# Substitutions in a minibinder against a hemerythrin domain protein

The target is a hemerythrin domain-containing protein from Betaproteobacteria.

Target sequence: MKRSFPLIQLSREHHTALVLAKRAGTCVGDAAASAALLSRINSEYAPDLLAHFATEERELPGVVAPIAPSLILRLFNEHSQLRAFLARIHAGDVTALQPFGELLAAHVRFEERELFPCFETTSNN

Starting binder: MLSKELRKELEEFFDFIAAMILKQIKLARQIISLAEQIRRRIEAGDDDDKIERSLRLLSAFIESYETQARSFPKIFISQIRKLIRKIKKQQ

In silico complex, binder last:
Amino acid sequence: MKRSFPLIQLSREHHTALVLAKRAGTCVGDAAASAALLSRINSEYAPDLLAHFATEERELPGVVAPIAPSLILRLFNEHSQLRAFLARIHAGDVTALQPFGELLAAHVRFEERELFPCFETTSNN
Amino acid sequence: MLSKELRKELEEFFDFIAAMILKQIKLARQIISLAEQIRRRIEAGDDDDKIERSLRLLSAFIESYETQARSFPKIFISQIRKLIRKIKKQQ
């Protein structure tokens, strides 16, 4: 998938997010793997992911909301849910890992399949 | 004497404003909750590393709040201006 220059870095970060989402799903029922992943999310992944959300919330709504406000509402709704999961993970709640991973993967797919194409079409016109 | 189409567009816009503002309110509540959690960790004597990590998370949430505060009014005002132009065209 090729992106315009404003979205290239965001799409690269999505690859890391999908790997994380897969790991969150595969550690179900493995207490040691779950604890290790939770610690790694808190120390490594969460700051980058929150910065990623902030970039999208800064750059996308001005272009997309005038023509497709429902996509922007979904962006902010899913970011709100993902931030709530990250807060639970920060508090040590390993039971948040599976639903976090499921939503993160679905969210990346939404952005790549629906939101980013809308942004590119509107920006190039 | 708004048309049905324009009335529906206005109603959807008002719903959009409410939904977006409610998300920002939730983020503000998360900031308050995280700050209180950090206070309790300090009182409990948690490691300096854990406190620093919590403060970095709090900073990231506050930066998200600032981003929304800068962007939401621009989106709302821009759409209001478009709707006003549509109302004037019906006159």
């Amino acid at each position: 998938m090729k992106r315009s220059f404003p979205l290239i870095q965001l799409s690269r970060e999505h690859h890391t997010a999908l790997v994380l989402a897969k790991r969150a799903g595969t550690c179900v029922g493995d207490a040691a793997a779950s604890a290790a992943l939770l610690s790694r999310i808190n120390s490594e992944y969460a700051p980058d992911l929150l910065a990623h959300f902030a970039t999208e919330e800064r750059e996308l709504p001005g272009v997309v909301a005038p023509i497709a406000p429902s996509l922007i509402l979904r962006l902010f709704n899913e970011h709100s849910q993902l931030r709530a999961f990250l807060a639970r993970i920060h508090a040590g709640d390993v039971t948040a890992l599976q639903p976090f991973g499921e939503l993160l993967a679905a969210h990346v797919r939404f952005e790549e399949r629906e939101l980013f194409p809308c942004f590119e079409t509107t920006s190039n016109n | 004497m708004l048309s049905k189409e324009l009335r529906k567009e206005l109603e959807e816009f008002f719903d959009f404003i409410a939904a977006m503002i409610l998300k920002q309110i939730k983020l503000a509540r998360q900031i308050i909750s995280l700050a209180e959690q950090i206070r309790r960790r300090i009182e409990a004597g948690d490691d300096d590393d854990k406190i620093e990590r919590s403060l970095r998370l709090l900073s990231a949430f506050i930066e998200s709040y600032e981003t929304q505060a800068r962007s939401f009014p621009k989106i709302f005002i821009s759409q209001i201006r478009k709707l006003i132009r549509k109302i004037k065209k019906q006159q």

Every structure and binding effect described here is computed, not measured.

## Trial 1: L27M+I75E

Q: Binder L27 rests against target R83, and binder I75 against target P61. What does L27M+I75E do?

A: It brings a large predicted loss, with no reliable bound structure. A charge facing nonpolar proline may be costly, but the substitutions are not separated.

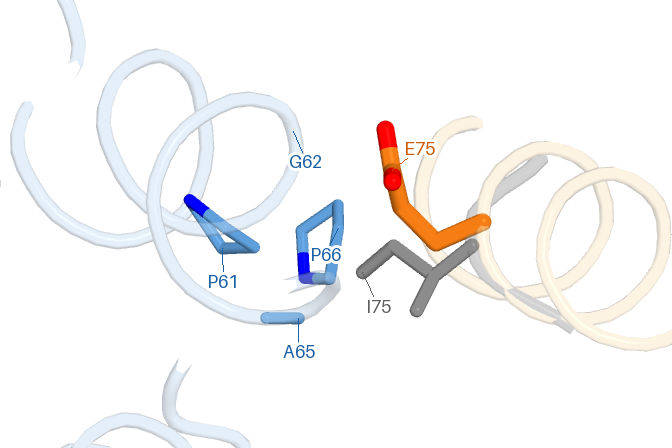
I75E overlaid on the parent's pose near target P61, G62, A65 and P66, with the old side chain gray, the new one orange and the target blue. Throughout, dashed lines are the polar contacts of just the one model drawn; a bond that most other predictions lack is treated as absent in the text.

## Trial 2: L57F

Q: Binder L57 touches target H90. How does phenylalanine compare?

A: L57F is expected to be a stronger binder and becomes the parent. The ring keeps H90 and reaches target L50, L86 and A87, probably filling a hydrophobic patch better. Binder R53 loses contact with target S43.

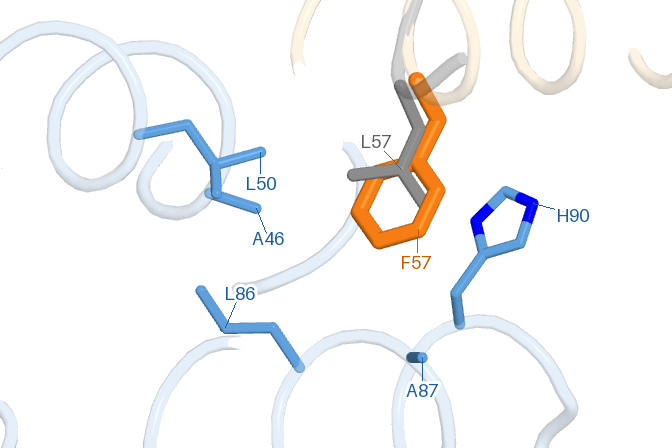
L57F among target L50, L86, A87 and H90.

## Trial 3: F16M+M20D+L27A+A60R

Q: Binder F16 and M20 together cover target P69, I72, L73 and F76; binder L27 grazes target R83, and binder A60 meets target L50. What follows from F16M+M20D+L27A+A60R?

A: The predicted loss is large. M16 keeps only target L73, D20 and A27 make no lasting contact, and R60 touches target L50 and A51. Aspartate facing a hydrophobic surface is a plausible culprit, though not an isolated one.

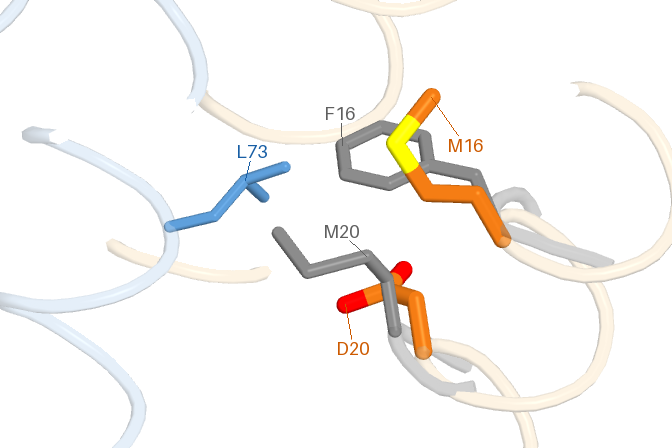
F16M and M20D near target L73, with the parent overlaid on the new pose.

## Trial 4: S64N

Q: Binder S64 only brushes target L50, A54, E57 and R83. What about asparagine?

A: S64N gives a predicted gain and is carried forward. The longer amide hydrogen-bonds to the target's L50 backbone and to R83, apparently spanning a gap that serine bridges poorly.

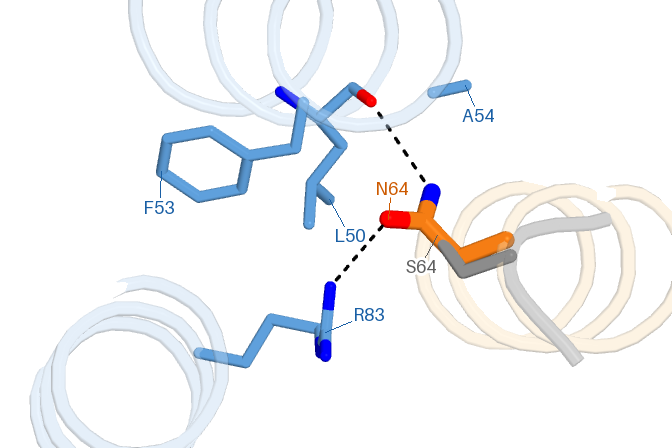
S64N beside target L50, A54 and R83.

## Trial 5: T67V+S71T

Q: Binder T67 lies against target A54, E57 and R58, and binder S71 hydrogen-bonds to the target's E57 backbone. How does T67V+S71T fare?

A: The pair is expected to bind more strongly and becomes the parent. V67 keeps the same neighbors, while T71 trades the hydrogen bond for contact with target P61. Both add nonpolar surface, and either could be responsible.

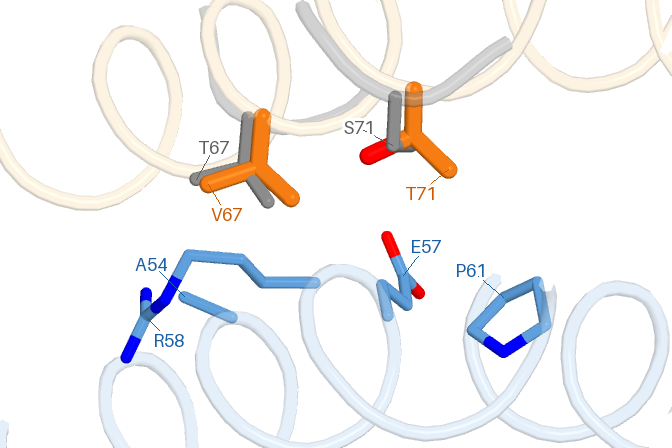
T67V and S71T along target A54, E57, R58 and P61.

## Trial 6: F16P+L27I+Q37E+F72I

Q: Binder F16 covers target P69, I72 and L73. Binder L27 meets target R83, binder F72 meets target F76, and binder Q37 has no stable partner. What comes of F16P+L27I+Q37E+F72I?

A: A much weaker binder is expected. P16 and E37 make no lasting contact, I27 shifts to target S80, and binder I72 keeps target F76. Proline removes the aromatic ring and may distort the first helix, though the other substitutions could contribute.

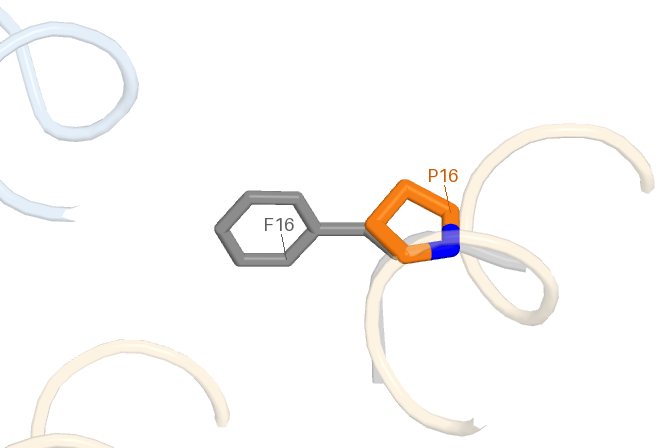
F16P, with the parent overlaid on the new pose and no target residue close enough to draw.

## Trial 7: F57W+N64D

Q: Binder F57 fills the patch around target L86, and binder N64 bonds to target L50 and R83. What does F57W+N64D change?

A: It causes a large predicted loss. W57 reaches target N42 and A46 but leaves L50 and A87. D64 forms a salt bridge with target R83 but cannot donate the hydrogen bond to the L50 backbone. Either sacrifice may outweigh the new contacts.

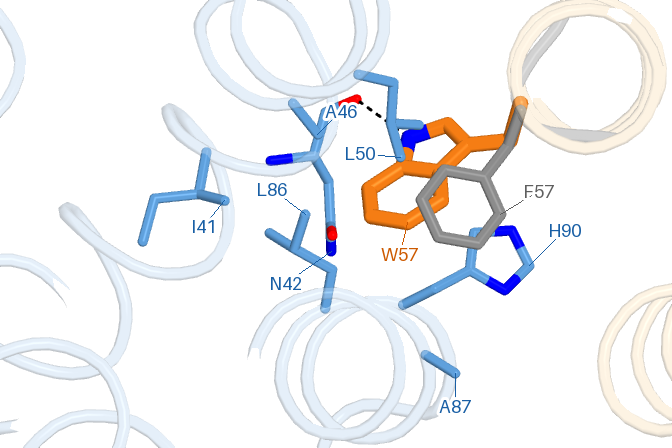
F57W near target N42, A46, L50, L86 and H90.

## Trial 8: K23R+F57D+N64L+V67I

Q: Binder K23 hydrogen-bonds to target N77, binder F57 and N64 both contact target L50, and binder V67 lies along target A54, E57 and R58. Where does K23R+F57D+N64L+V67I lead?

A: To a large predicted loss, with no dependable pose. Likely contributors are aspartate facing a hydrophobic patch and leucine's inability to make N64's hydrogen bonds.

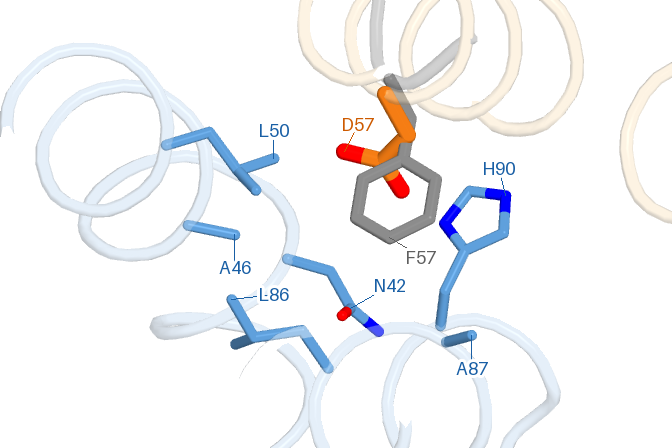
F57D overlaid on the parent's pose near target L50, L86, A87 and H90.

## Trial 9: F16Y+R53D+A60M+F72M

Q: Binder F16 covers target P69, I72 and L73, while binder R53 skims target H90. Binder A60 and F72 meet target L50 and F76, respectively. What is the effect of F16Y+R53D+A60M+F72M?

A: Predicted binding is about the same, so the parent stays. Y16 keeps only target P69, D53 still skims H90, M60 adds target P47, and M72 retains F76. These substitutions may each be mild, or may offset one another.

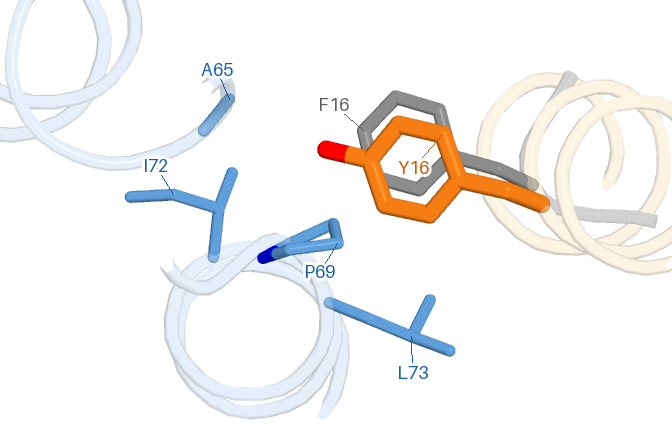
F16Y beside target P69, I72 and L73.

## Trial 10: F61Y

Q: Binder F61 sits against target L50 and R83. What does adding a hydroxyl do?

A: Predicted binding hardly moves, and the parent stays. Y61 keeps those contacts and adds hydrogen bonding to the target backbone at R83 and A87, which perhaps only repays the cost of removing water from the hydroxyl.

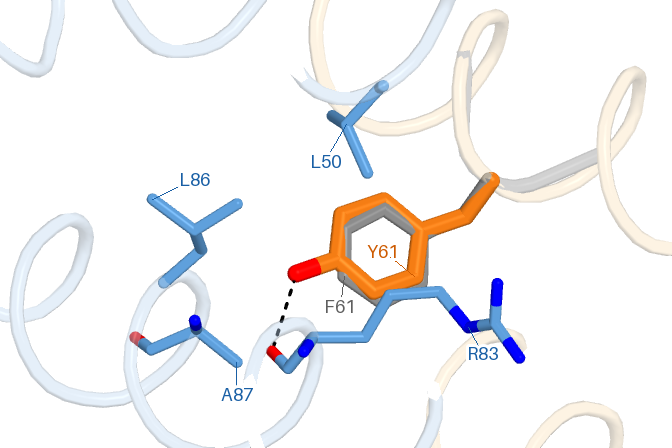
F61Y near target L50, R83 and A87.

## Trial 11: F16I

Q: Binder F16 spans target P69, I72 and L73. How does isoleucine do there?

A: F16I is expected to be a weaker binder. It keeps P69 and L73, but both it and binder M20 lose target I72. A broad ring seems to suit this surface better than a short, branched chain.

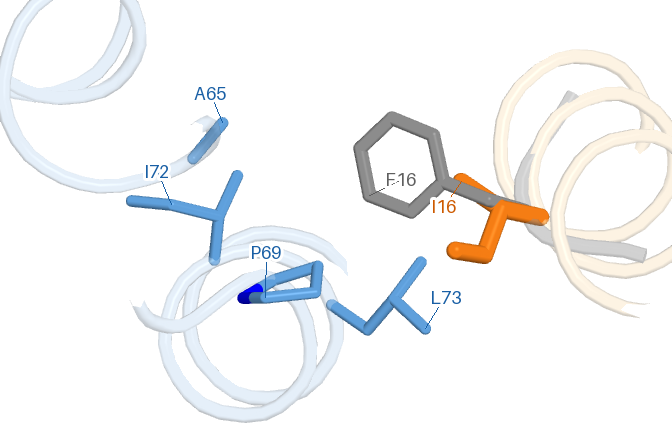
F16I beside target P69, I72 and L73.

## Trial 12: F16Y+T71D

Q: With binder F16 on that same surface and binder T71 against target P61, what does F16Y+T71D yield?

A: A large predicted loss. Y16 holds target P69 and L73, while D71 leaves P61 and only grazes target R58. Since Y16 was tolerated in trial 9, suspicion falls on the aspartate, which brings negative charge near target E57.

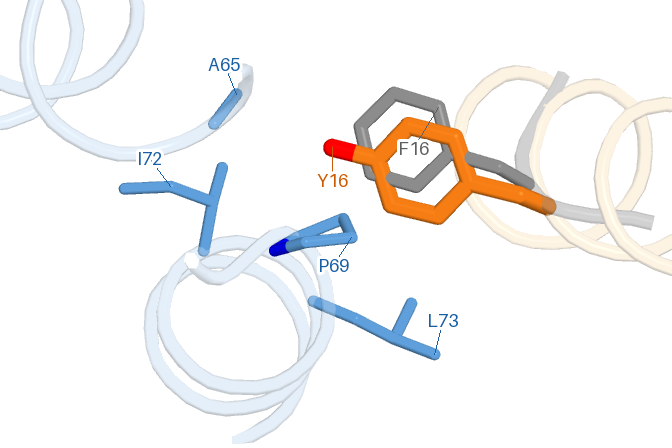
F16Y near target P69, I72 and L73.

## Trial 13: R53F+F57L

Q: Binder R53 skims target H90, and binder F57 covers target L50, L86, A87 and H90. What happens with R53F+F57L?

A: Predicted binding stays level, and the parent is kept. L57 retains only H90, but F53 meets target S43, and binder L34, Q37 and R41 engage H90. These additions may compensate for undoing trial 2.

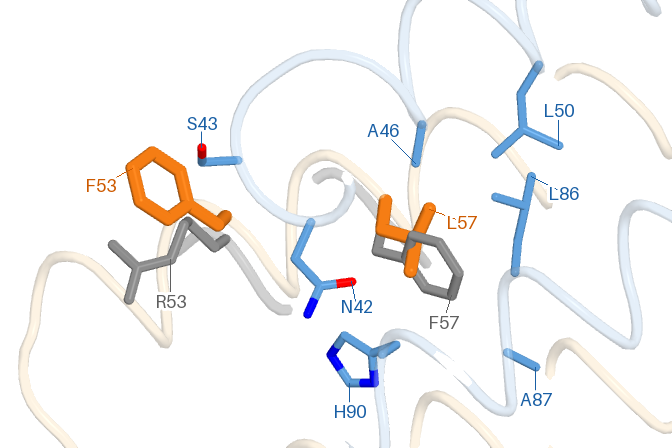
R53F and F57L near target S43, L50, L86 and H90.

## Trial 14: A60Q

Q: Binder A60 touches target L50. How does the longer glutamine compare?

A: There is no clear predicted change, so the parent remains. Q60 adds target P47, as methionine did, suggesting spare room that offers little reward.

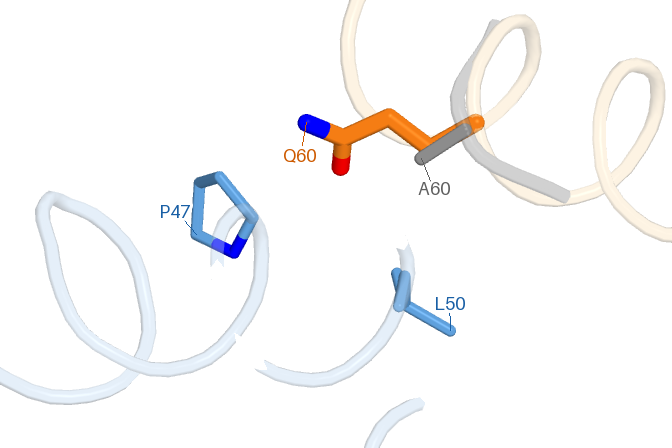
A60Q beside target P47 and L50.

## Trial 15: A19S+V67H

Q: Binder A19 brushes target L73, and binder V67 lies along target A54, E57 and R58. What results from A19S+V67H?

A: The variant is expected to be a much weaker binder. S19 still brushes L73, while H67 keeps only A54. Histidine may fit poorly where compact valine sits, though serine could also destabilize the first helix.

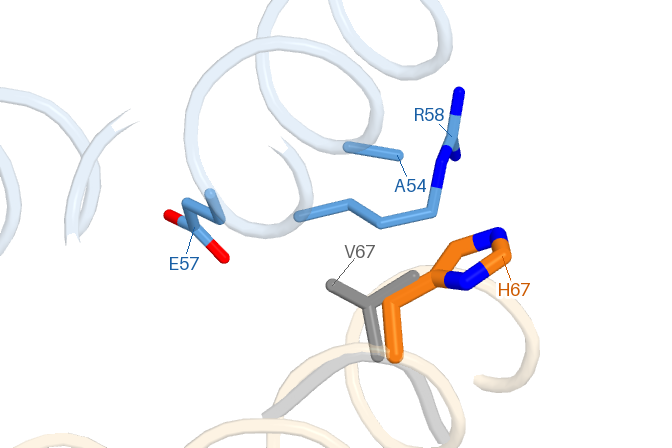
V67H beside target A54, E57 and R58.

## Trial 16: K23L+Q24H+R53S+K82R

Q: Binder K23 hydrogen-bonds to target N77, binder Q24 has no stable partner, and binder R53 and K82 graze target H90 and P66, respectively. How does K23L+Q24H+R53S+K82R fare?

A: It earns a predicted gain and becomes the parent. L23 gives up the hydrogen bond but rests against target F76 and N77, while the other substituted positions stay peripheral. Hydrophobic contact with F76 is a plausible cause, though K23L is not tested alone.

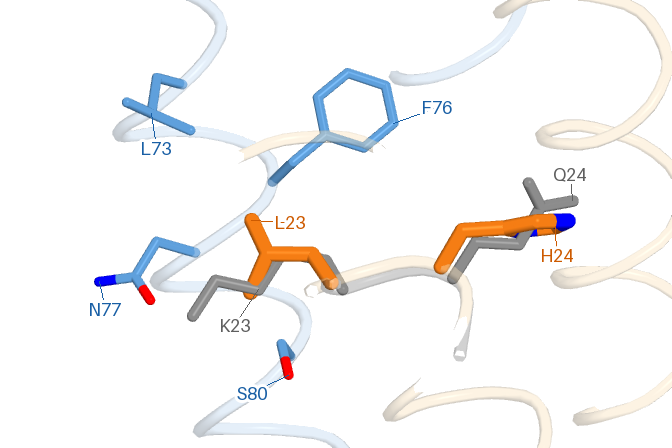
K23L and Q24H near target L73, F76, N77 and S80.

## Trial 17: L22E+Q37M+N64Q+I75V

Q: Binder L22 has no stable partner, and binder Q37 skims target A91. Binder N64 bonds to target L50 and R83, and binder I75 meets target P61. What does L22E+Q37M+N64Q+I75V do?

A: Predicted binding is essentially unchanged, and the parent stands. Q64 preserves the hydrogen bonds and V75 keeps P61, while E22 stays clear and M37 skims target H90. The interface chemistry is largely conserved, which probably explains the tie.

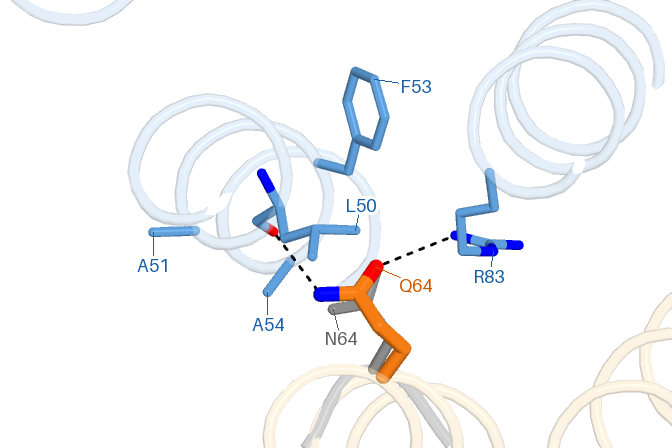
N64Q near target L50, A54 and R83.

## Trial 18: F16Y

Q: Binder F16 now touches target P69 and I72. What does F16Y do by itself?

A: It makes no real predicted difference, and the parent is retained. Y16 contacts target P69 and L73, so either ring seems to serve. This further implicates T71D in trial 12, although the parent differs.

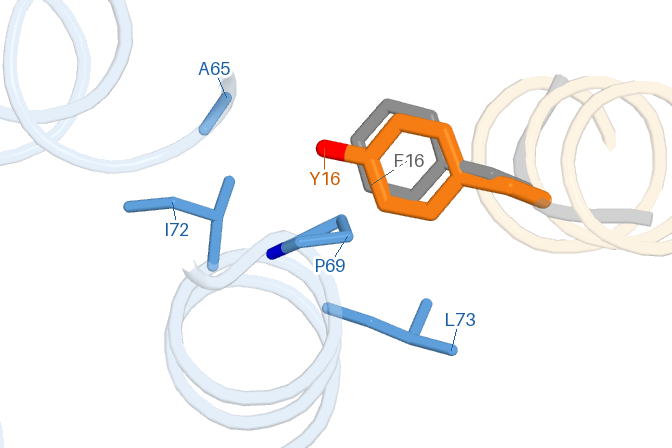
F16Y against target P69, I72 and L73.

## What this target wants

The best design comes from trial 16 and carries K23L+Q24H+R53S+L57F+S64N+T67V+S71T+K82R. It has a confidently modelled interface and is expected to be a much stronger binder than the start.

Final binder: MLSKELRKELEEFFDFIAAMILLHIKLARQIISLAEQIRRRIEAGDDDDKIESSLRFLSAFIENYEVQARTFPKIFISQIRRLIRKIKKQQ

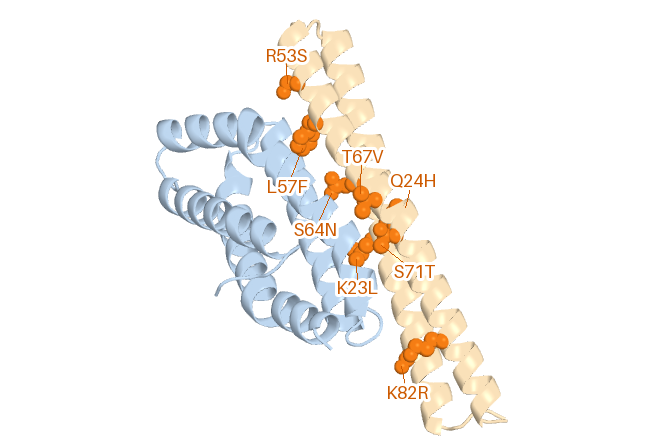
The final complex, with the target pale blue, the binder pale orange and side chains that differ from the start as orange spheres.

On the binder's first helix, the predictions favor phenylalanine or tyrosine at 16, facing target P69, with nonpolar A19, M20 and L23 covering target L73 and F76, and L27 against target R83.

On the second helix, they favor phenylalanine at 57 for the target's L50, L86, A87 and H90 patch, an aromatic at 61, and a neutral amide at 64 linking the target's L50 backbone to R83. Compact V67, T71 and isoleucine or valine at 75 suit the stretch from target A54 to P61. Binder Q68, never varied, hydrogen-bonds to target E57 and joins binder F72 against target F76. Binder positions 53 and 60 appear permissive.

The predictions disfavor isoleucine at binder position 16. Judging only from combined substitutions, they also argue against proline at 16, tryptophan at 57, histidine at 67, and acidic side chains at 20, 57, 64, 71 and 75.